# Designing a minibinder against a Cupriavidus DUF4279 domain-containing protein

Target sequence: MKTFCTLHIRSASQDRLPKELFRPSARMRLEFKDCHDQDLRASRARVSKAIGRALREIPRYDWRIASDAFVDGDDIEDHLLWIFHLFPPNARLCDLLAGDFDYWISTFWVGNGTGGGVLLSVKISELLARHKVQLAIGFYLDEIVRKAVEPE

Starting binder sequence: SSDFTEEEKREILISAGVDEELADVVFGVLDPEELDEFIQDVKVAMEDGDMTEKEFMGIAAMAMGDSEDSEEKRELLRRLRPALKRRRFRRR

Here is the predicted structure of the unmutated complex.
Amino acid sequence: MKTFCTLHIRSASQDRLPKELFRPSARMRLEFKDCHDQDLRASRARVSKAIGRALREIPRYDWRIASDAFVDGDDIEDHLLWIFHLFPPNARLCDLLAGDFDYWISTFWVGNGTGGGVLLSVKISELLARHKVQLAIGFYLDEIVRKAVEPE
Amino acid sequence: SSDFTEEEKREILISAGVDEELADVVFGVLDPEELDEFIQDVKVAMEDGDMTEKEFMGIAAMAMGDSEDSEEKRELLRRLRPALKRRRFRRR
Repeated sequence: MKTFCTLHIRSASQDRLPKELFRPSARMRLEFKDCHDQDLRASRARVSKAIGRALREIPRYDWRIASDAFVDGDDIEDHLLWIFHLFPPNARLCDLLAGDFDYWISTFWVGNGTGGGVLLSVKISELLARHKVQLAIGFYLDEIVRKAVEPE
Repeated sequence: SSDFTEEEKREILISAGVDEELADVVFGVLDPEELDEFIQDVKVAMEDGDMTEKEFMGIAAMAMGDSEDSEEKRELLRRLRPALKRRRFRRR
């Protein structure tokens, strides 16, 4: 498993992102999903039935940009800096995505051994604050694999 | 749909609490269409919120239930339950 991060953007009403969101030179794989898609609706209905409860409402439009195809290695800072380089250098996400957008960055990180962590530099913390973007940390320990295999 | 790579499918199962070895068993037991549907359903459930062990087993049973005559699928369900009880940090 490998480290990567993802920018998530969602809207209940906007089916397009602002034209100026990304710098012209940005290279990315922008994934878009209309959550009124039939396959997704069918899946949500199956899941709701299988678990015996209603699922939470979700915004209709969902965009995702993941770093894994574009950044090598397991240094989370390189992945986060790549995300911030997608935007014009003087722009802030909170200004570009004002109004009817929700957005955040998630990380996927696998610790080595029994304990690992993500170190966020002052530079990354300043970028998160400048853009007013929340960071959700997905953190997984290799210990789960060892314990699922019989301990002696 | 089949938009997930094999690595993405594995990451989804591991995030749900399935150990890496058992995830490989899932890939061998379910045919491609069954697997894609199961992976999508697990992902949908995880995105909704914290999925309990009981909720995951409900989705797994649904994915495998129409094939109750399949000993492989019944054995996989038996193996999934103990593996989930051993996870420590896979809540979402």

All structures and binding effects described here are computed, and none has been measured.

## Binder helices 3 and 4 and the target's arginines

The binder with I14S+E55F+R86K+R87K is predicted to fall far short of the working design, which at this point is the starting sequence. The mutant has no reliable pose. In the original, binder E55 lies against target I51 and forms a salt bridge with target R53, a charge pairing that phenylalanine cannot supply. Binder I14 only grazes target M1, and neither replaced arginine holds a steady contact. The salt bridge is therefore the likeliest loss, although the mutations are not tested separately.

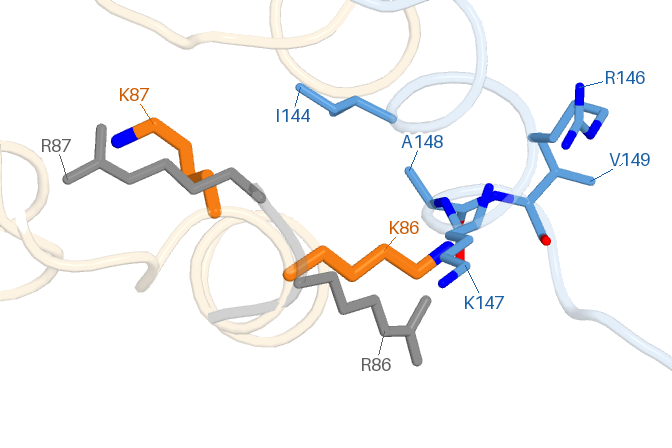
R86K+R87K overlaid on the earlier pose near target R146 and K147, with old side chains gray, new ones orange and target residues blue. Only one of the repeated predictions is pictured each time, with dashes for its possible hydrogen bonds; the discussion ignores those that don't recur across predictions.

If we introduce Q40H+K43W+D48Y+M62D, we can expect much looser binding, with no dependable pose. Binder D48 normally pairs with target R53, rests on L55 and hydrogen-bonds with R56; tyrosine removes its charge and adds bulk. M62D puts a charge where the binder covers target R46 and A50, and Q40H alters a side chain that hydrogen-bonds to the backbone of target D39. Any relief from moving binder K43's positive charge away from target R64 is apparently outweighed.

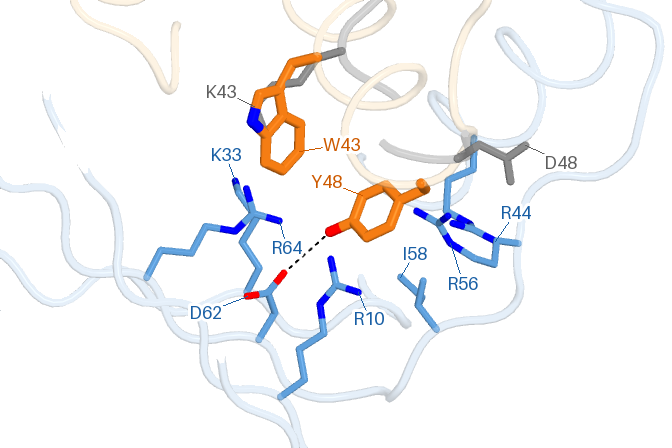
D48Y+K43W among target R10, K33, R56 and R64.

Predicted affinity after E7M+E37D+V44T+F89M stands far below that of the working design, and the complex is not placed with confidence. Binder V44 nestles against target R44 and V47. Threonine has a similar shape but swaps a methyl for a hydroxyl, which is probably costly to bury. Shortening binder E37 may also strain its salt bridge with target R46. Binder positions 7 and 89 have little contact to lose.

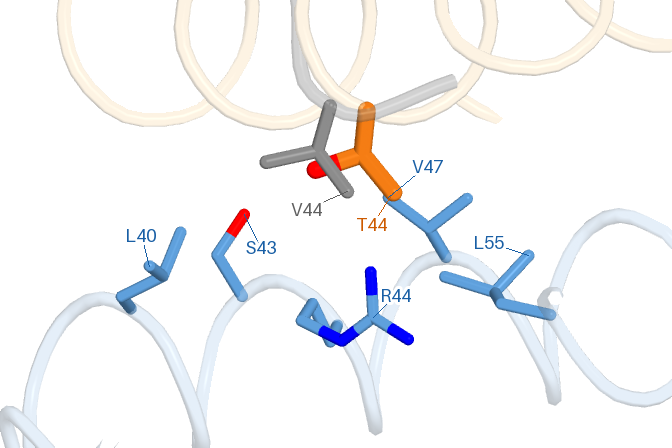
V44T overlaid on the earlier pose, beside target R44 and V47.

## Binder helix 1 and the flanks of the interface

The binder with E11T+S15T+V44S+R86I is modelled to underperform the working design by a wide margin, again without a settled pose. Binder E11 leans on target F108, which the shorter threonine may not reach, while binder S15 only brushes that ring. V44S makes position 44 both smaller and polar, adding to the suspicion that the patch at target V47 needs a hydrophobic partner.

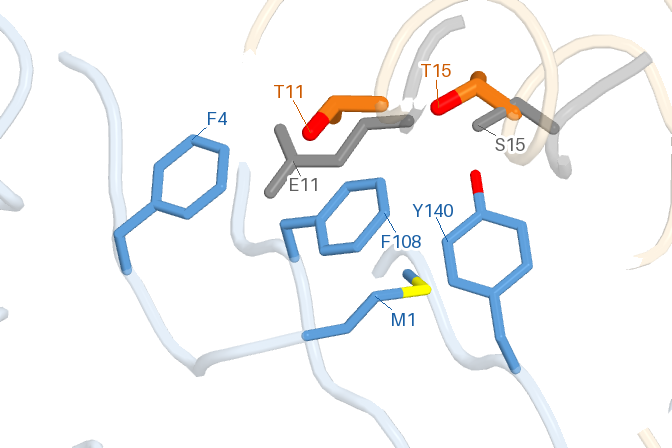
E11T+S15T overlaid on the earlier pose, near target F108 and Y140.

If we introduce E7A+A63W, the prediction is much tighter binding, and this mutant becomes the working design. Neither position had a steady contact before. Now binder A7 fits against target F4 and D68, and binder W63 lies on target R46. Alanine plausibly allows a close approach to D68 that a like-charged glutamate would resist, while tryptophan offers arginine a broad aromatic face.

The pose shifts as well. Binder E37 stops packing against target R46, but the backbone of binder D3 gains hydrogen bonds to target R29 and R64, and binder F4 settles on R64. The credit belongs to the pair, since neither mutation is tested alone.

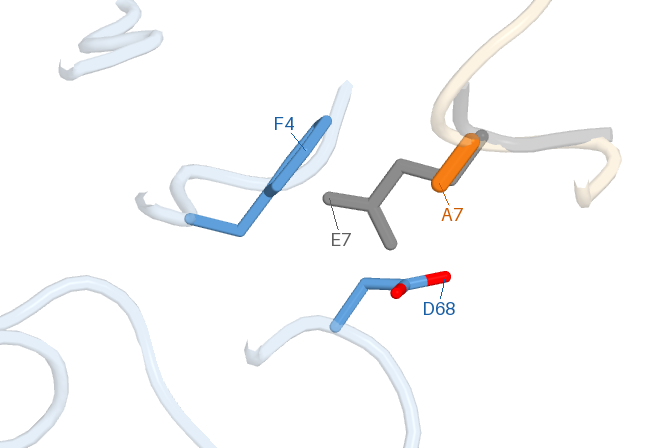
E7A beside target F4 and D68, with the old binder laid onto the new pose.

Computed affinity after R10Y+K43E+E47D+G58F stands above that of the working design, so all four mutations are carried forward. Binder K43 had no steady partner in the shifted pose, whereas E43 forms a salt bridge with target K33. Binder E47 sat near the like-charged target D62; the shorter D47 pairs with target R10 and makes a backbone hydrogen bond to R56. Binder Y10 keeps the contact with target M1, and F58 only skims target A50 and I51. Better charge matching is the likeliest explanation, helped by a new salt bridge from binder D3 to target R64, although binder T5 packs less against target D68.

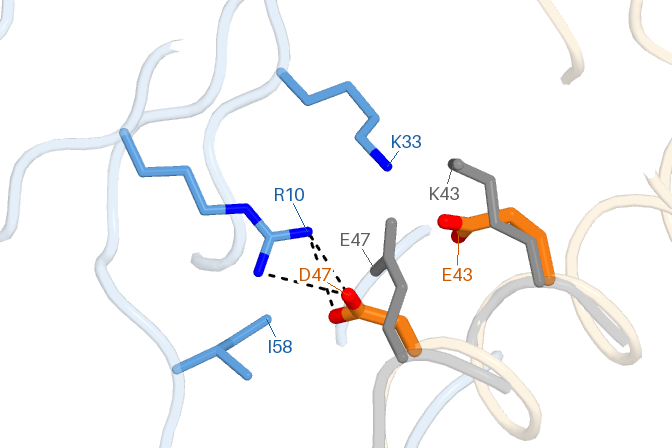
E47D+K43E with target R10, K33 and I58.

The binder with D3Q+A7Q+Y10W+I14F is predicted to underperform the working design. The larger side chains do find room: binder Q7 adds contacts with target M1 and K2, W10 reaches target F108, and F14 retains I14's contacts with target M1, F108 and Y140. However, binder Q3 gives up D3's links to target R29 and R64. Binder F4 also leaves R64, and binder E8 loses its salt bridge to R29. Extra contact along helix 1 seems not to repay a loosened N-terminus.

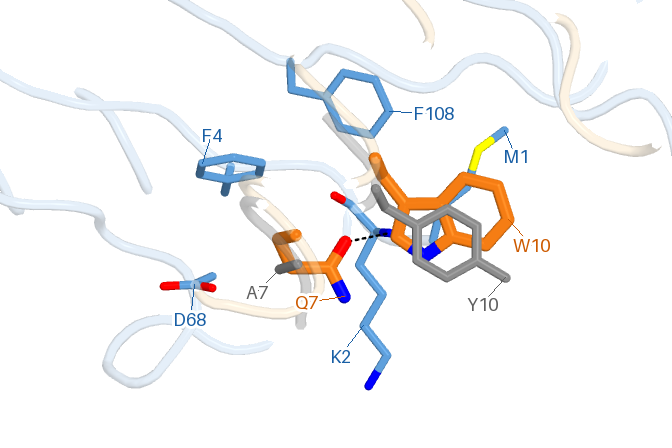
A7Q+Y10W against target M1, K2, F4, D68 and F108.

## The binder's acidic N-terminus

If we introduce F4L+E8D+V44M+D48T, the model gives much looser binding and no trustworthy pose. Every mutation disturbs an existing contact. Binder F4 rests on target R64, and binder E8 bridges to target R29 and R64 while packing on target F4 and A66. In helix 3, methionine may be too long for V44's place against target V47, and threonine cannot replace D48's salt bridge to target R53.

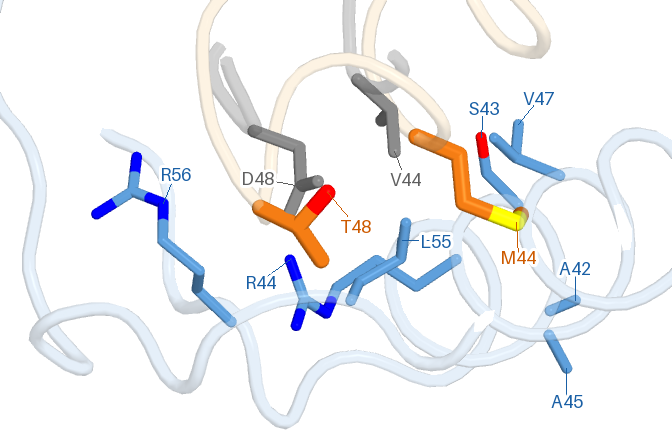
D48T+V44M overlaid on the earlier pose, near target R44, V47, L55 and R56.

Predicted affinity after D3E+E8D stands far below that of the working design. Both mutations preserve charge, yet neither new side chain keeps a steady contact, where the originals engaged target R29 and R64. The pose shifts, binder F4 and T5 lose their hold, and a new salt bridge from binder E43 to target R64 does not compensate. This arginine cluster appears to require the right reach as well as the right charge: one methylene more here and one fewer there is enough to undo it.

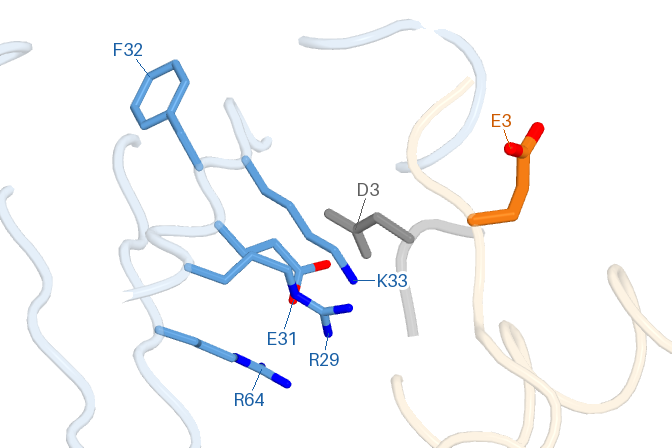
D3E near target R29, E31 and R64.

## Around target M1, F108 and Y140

The binder with S15D+A83N is expected to roughly match the working design, and it is not adopted. Binder D15 gains a hydrogen bond to target Y140 where serine had no steady contact, and position 83 stays clear of the target. An exposed hydrogen bond often gains little, because it replaces bonds to water.

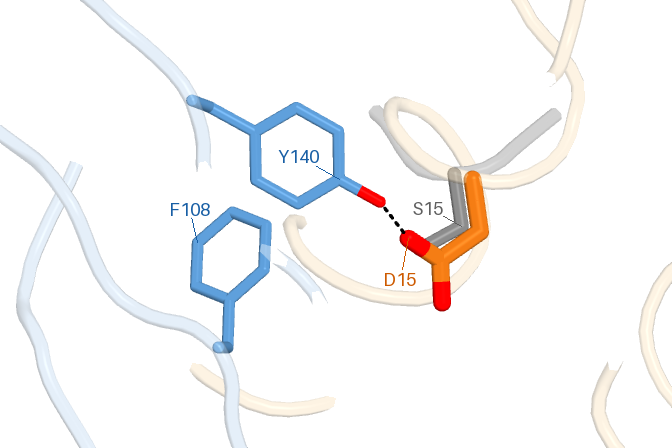
S15D beside target F108 and Y140.

If we introduce E11Y+E37W+I59N+M62I, we can expect much looser binding, with the pose left uncertain. Binder E11 already fits against target F4 and F108, where tyrosine may be too bulky. I59N puts a polar amide opposite target I51, and M62I brings a branched side chain to the contact with target R46 and A50. Binder E37 now hardly reaches R46, so it has little to lose, though tryptophan could crowd it.

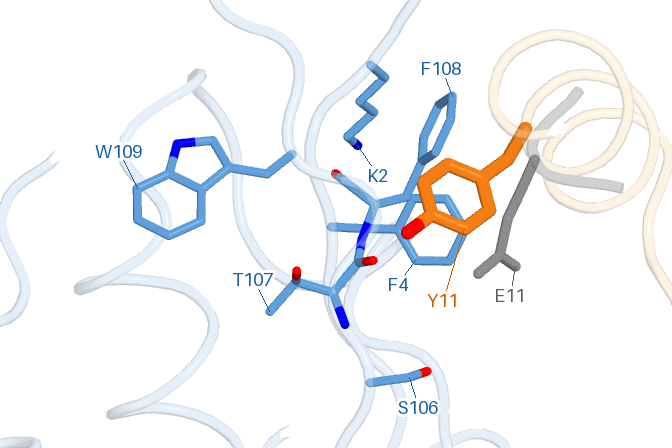
E11Y overlaid on the earlier pose, near target F4, S106 and F108.

Computed affinity after Y10K+I14K+E55D+F58D stands far below that of the working design. Binder K10 loses Y10's contact with target M1, and K14 still touches target M1 and F108 but not Y140. Binder D55 preserves the contacts with target I51 and R53, while D58 presses a charge against I51. The pose shifts, and binder D3 loses its backbone hydrogen bonds to target R29 and R64. Charged groups on these nonpolar surfaces probably cost more than the new salt bridges from binder E43 and D47 to R64 return.

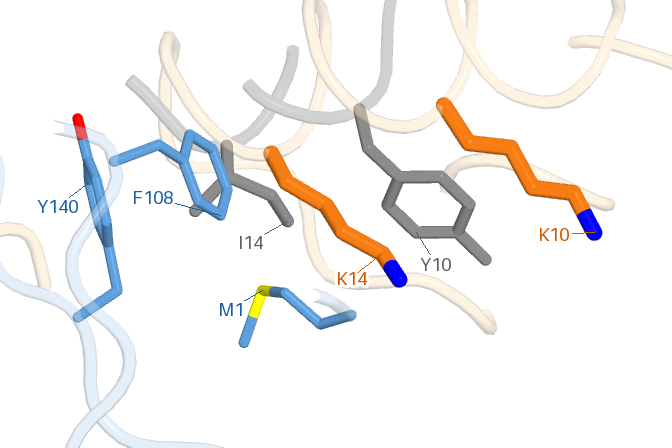
I14K+Y10K facing target M1, F108 and Y140.

The binder with I14L+E20D+G49M+E55Y is predicted to underperform the working design badly, and no clear pose emerges. E55Y removes the charge that pairs with target R53. Shortening binder E20 may break its hydrogen bond to the backbone of target M1, and I14L reshapes the neighbouring hydrophobic contact. Binder G49 scarcely meets target R56, but its loop may rely on glycine's flexibility.

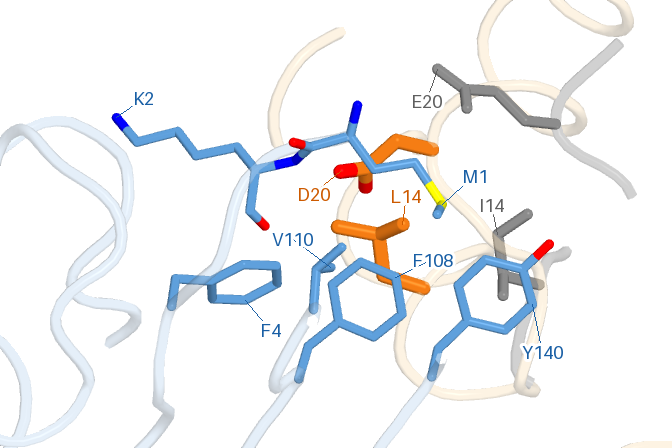
E20D+I14L overlaid on the earlier pose, near target M1, F108 and Y140.

## Binder helix 3 and the N-terminal loop

If we introduce Q40L+A83N, predicted binding holds about steady, and the working design is kept. Binder L40 touches target L40, as the glutamine did, and adds target S43; position 83 again contacts nothing steadily. Meanwhile binder T5 slips off target R29, and binder E43 loses its salt bridge to target K33. The gain and losses may simply cancel.

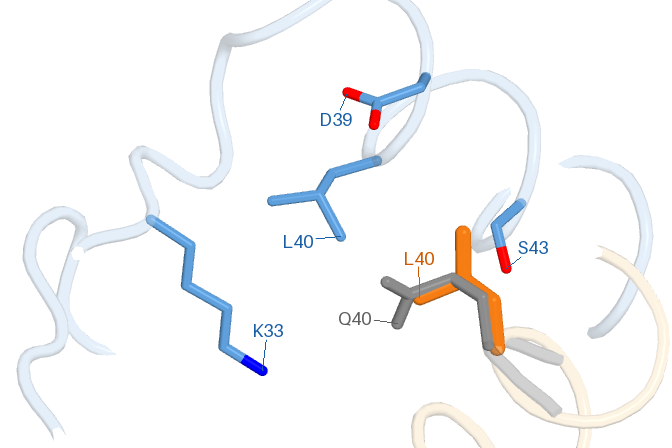
Q40L beside target K33, L40 and S43.

Modelled affinity after S1Y+F4W+Q40I+D41Y stands far below that of the working design, with no convincing pose. Binder D41 hydrogen-bonds to target S43, pairs with R46 and lies against V47, so a large neutral ring is a likely misfit. The added bulk at binder positions 1 and 4 may also disturb their contacts with target D39 and R64. Since leucine is tolerated at binder position 40, hydrophobicity there is an unlikely cause, though isoleucine's branching could matter.

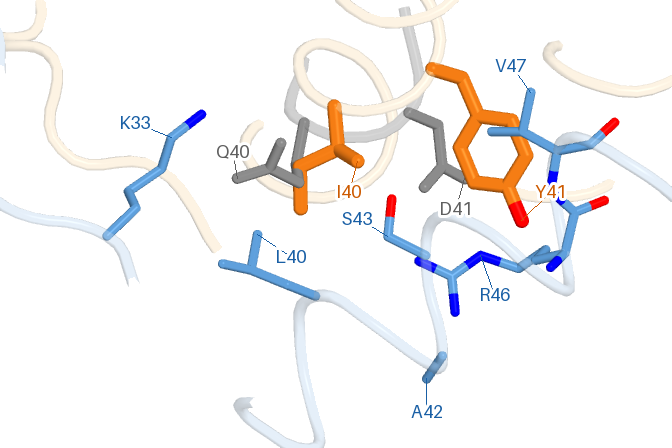
D41Y+Q40I overlaid on the earlier pose, near target L40, S43, R46 and V47.

The binder with D3E+I14L+E55K+F89K is predicted to fall far behind the working design and lacks a reliable pose. E55K places a positive charge opposite target R53, where there was a salt bridge. D3E again lengthens the residue that engages target R29 and R64, and I14L alters the fit against target M1, F108 and Y140. Binder position 89 has no steady contact to lose.

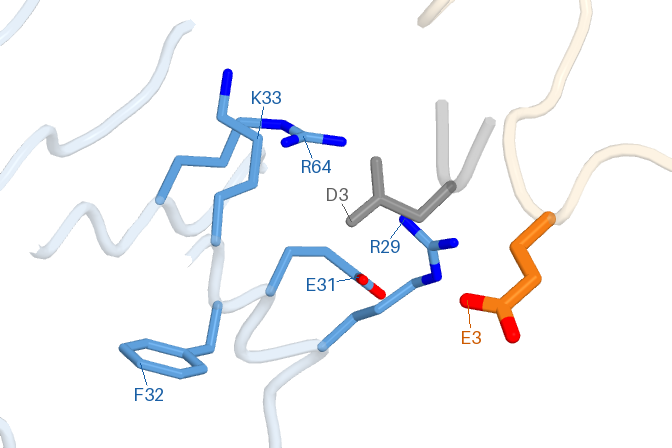
D3E overlaid on the earlier pose, near target R29, E31 and R64.

## What the target asks of a binder

The best design overall carries E7A+R10Y+K43E+E47D+G58F+A63W. It has a confidently modelled interface and is predicted to bind far better than the starting sequence.

Final binder sequence: SSDFTEAEKYEILISAGVDEELADVVFGVLDPEELDEFIQDVEVAMDDGDMTEKEFMFIAAMWMGDSEDSEEKRELLRRLRPALKRRRFRRR

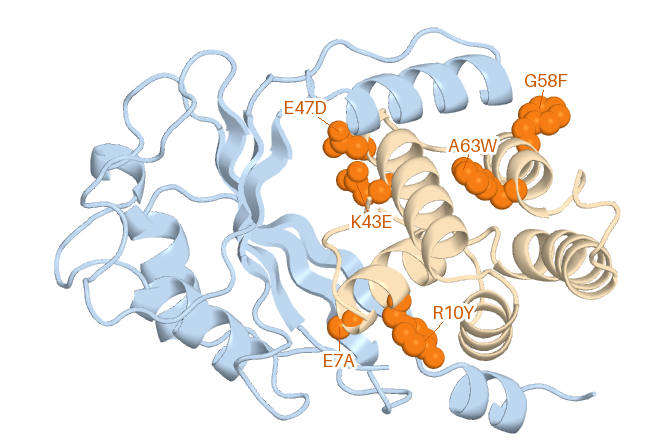
The final complex, with the target pale blue, the binder pale orange and side chains that differ from the start as orange spheres.

The predictions favor acidic side chains set precisely against the target's basic residues. Binder D3 and E8 serve target R29 and R64, D41 serves R46, E43 serves K33, D47 serves R10, and D48 and E55 serve R53. Length seems to matter as well as charge, most clearly for the pair at binder positions 3 and 8.

Between these charges, the models favor well-fitted packing: a small residue at binder position 7, Y10 and I14 over target M1, E11 against target F108, V44 on target V47, and I59 and M62 along target I51 and A50. The aromatic binder residues F4 and W63 cover target R64 and R46. Binder positions 15, 40 and 83 tolerate some change without predicted gain.

The predictions argue against removing or reversing the binder's interface acids, putting polar or charged groups on its hydrophobic contacts, and adding bulk to helix 1 at the expense of the N-terminal loop. Because every mutant combines several mutations, these preferences for individual positions remain inferences.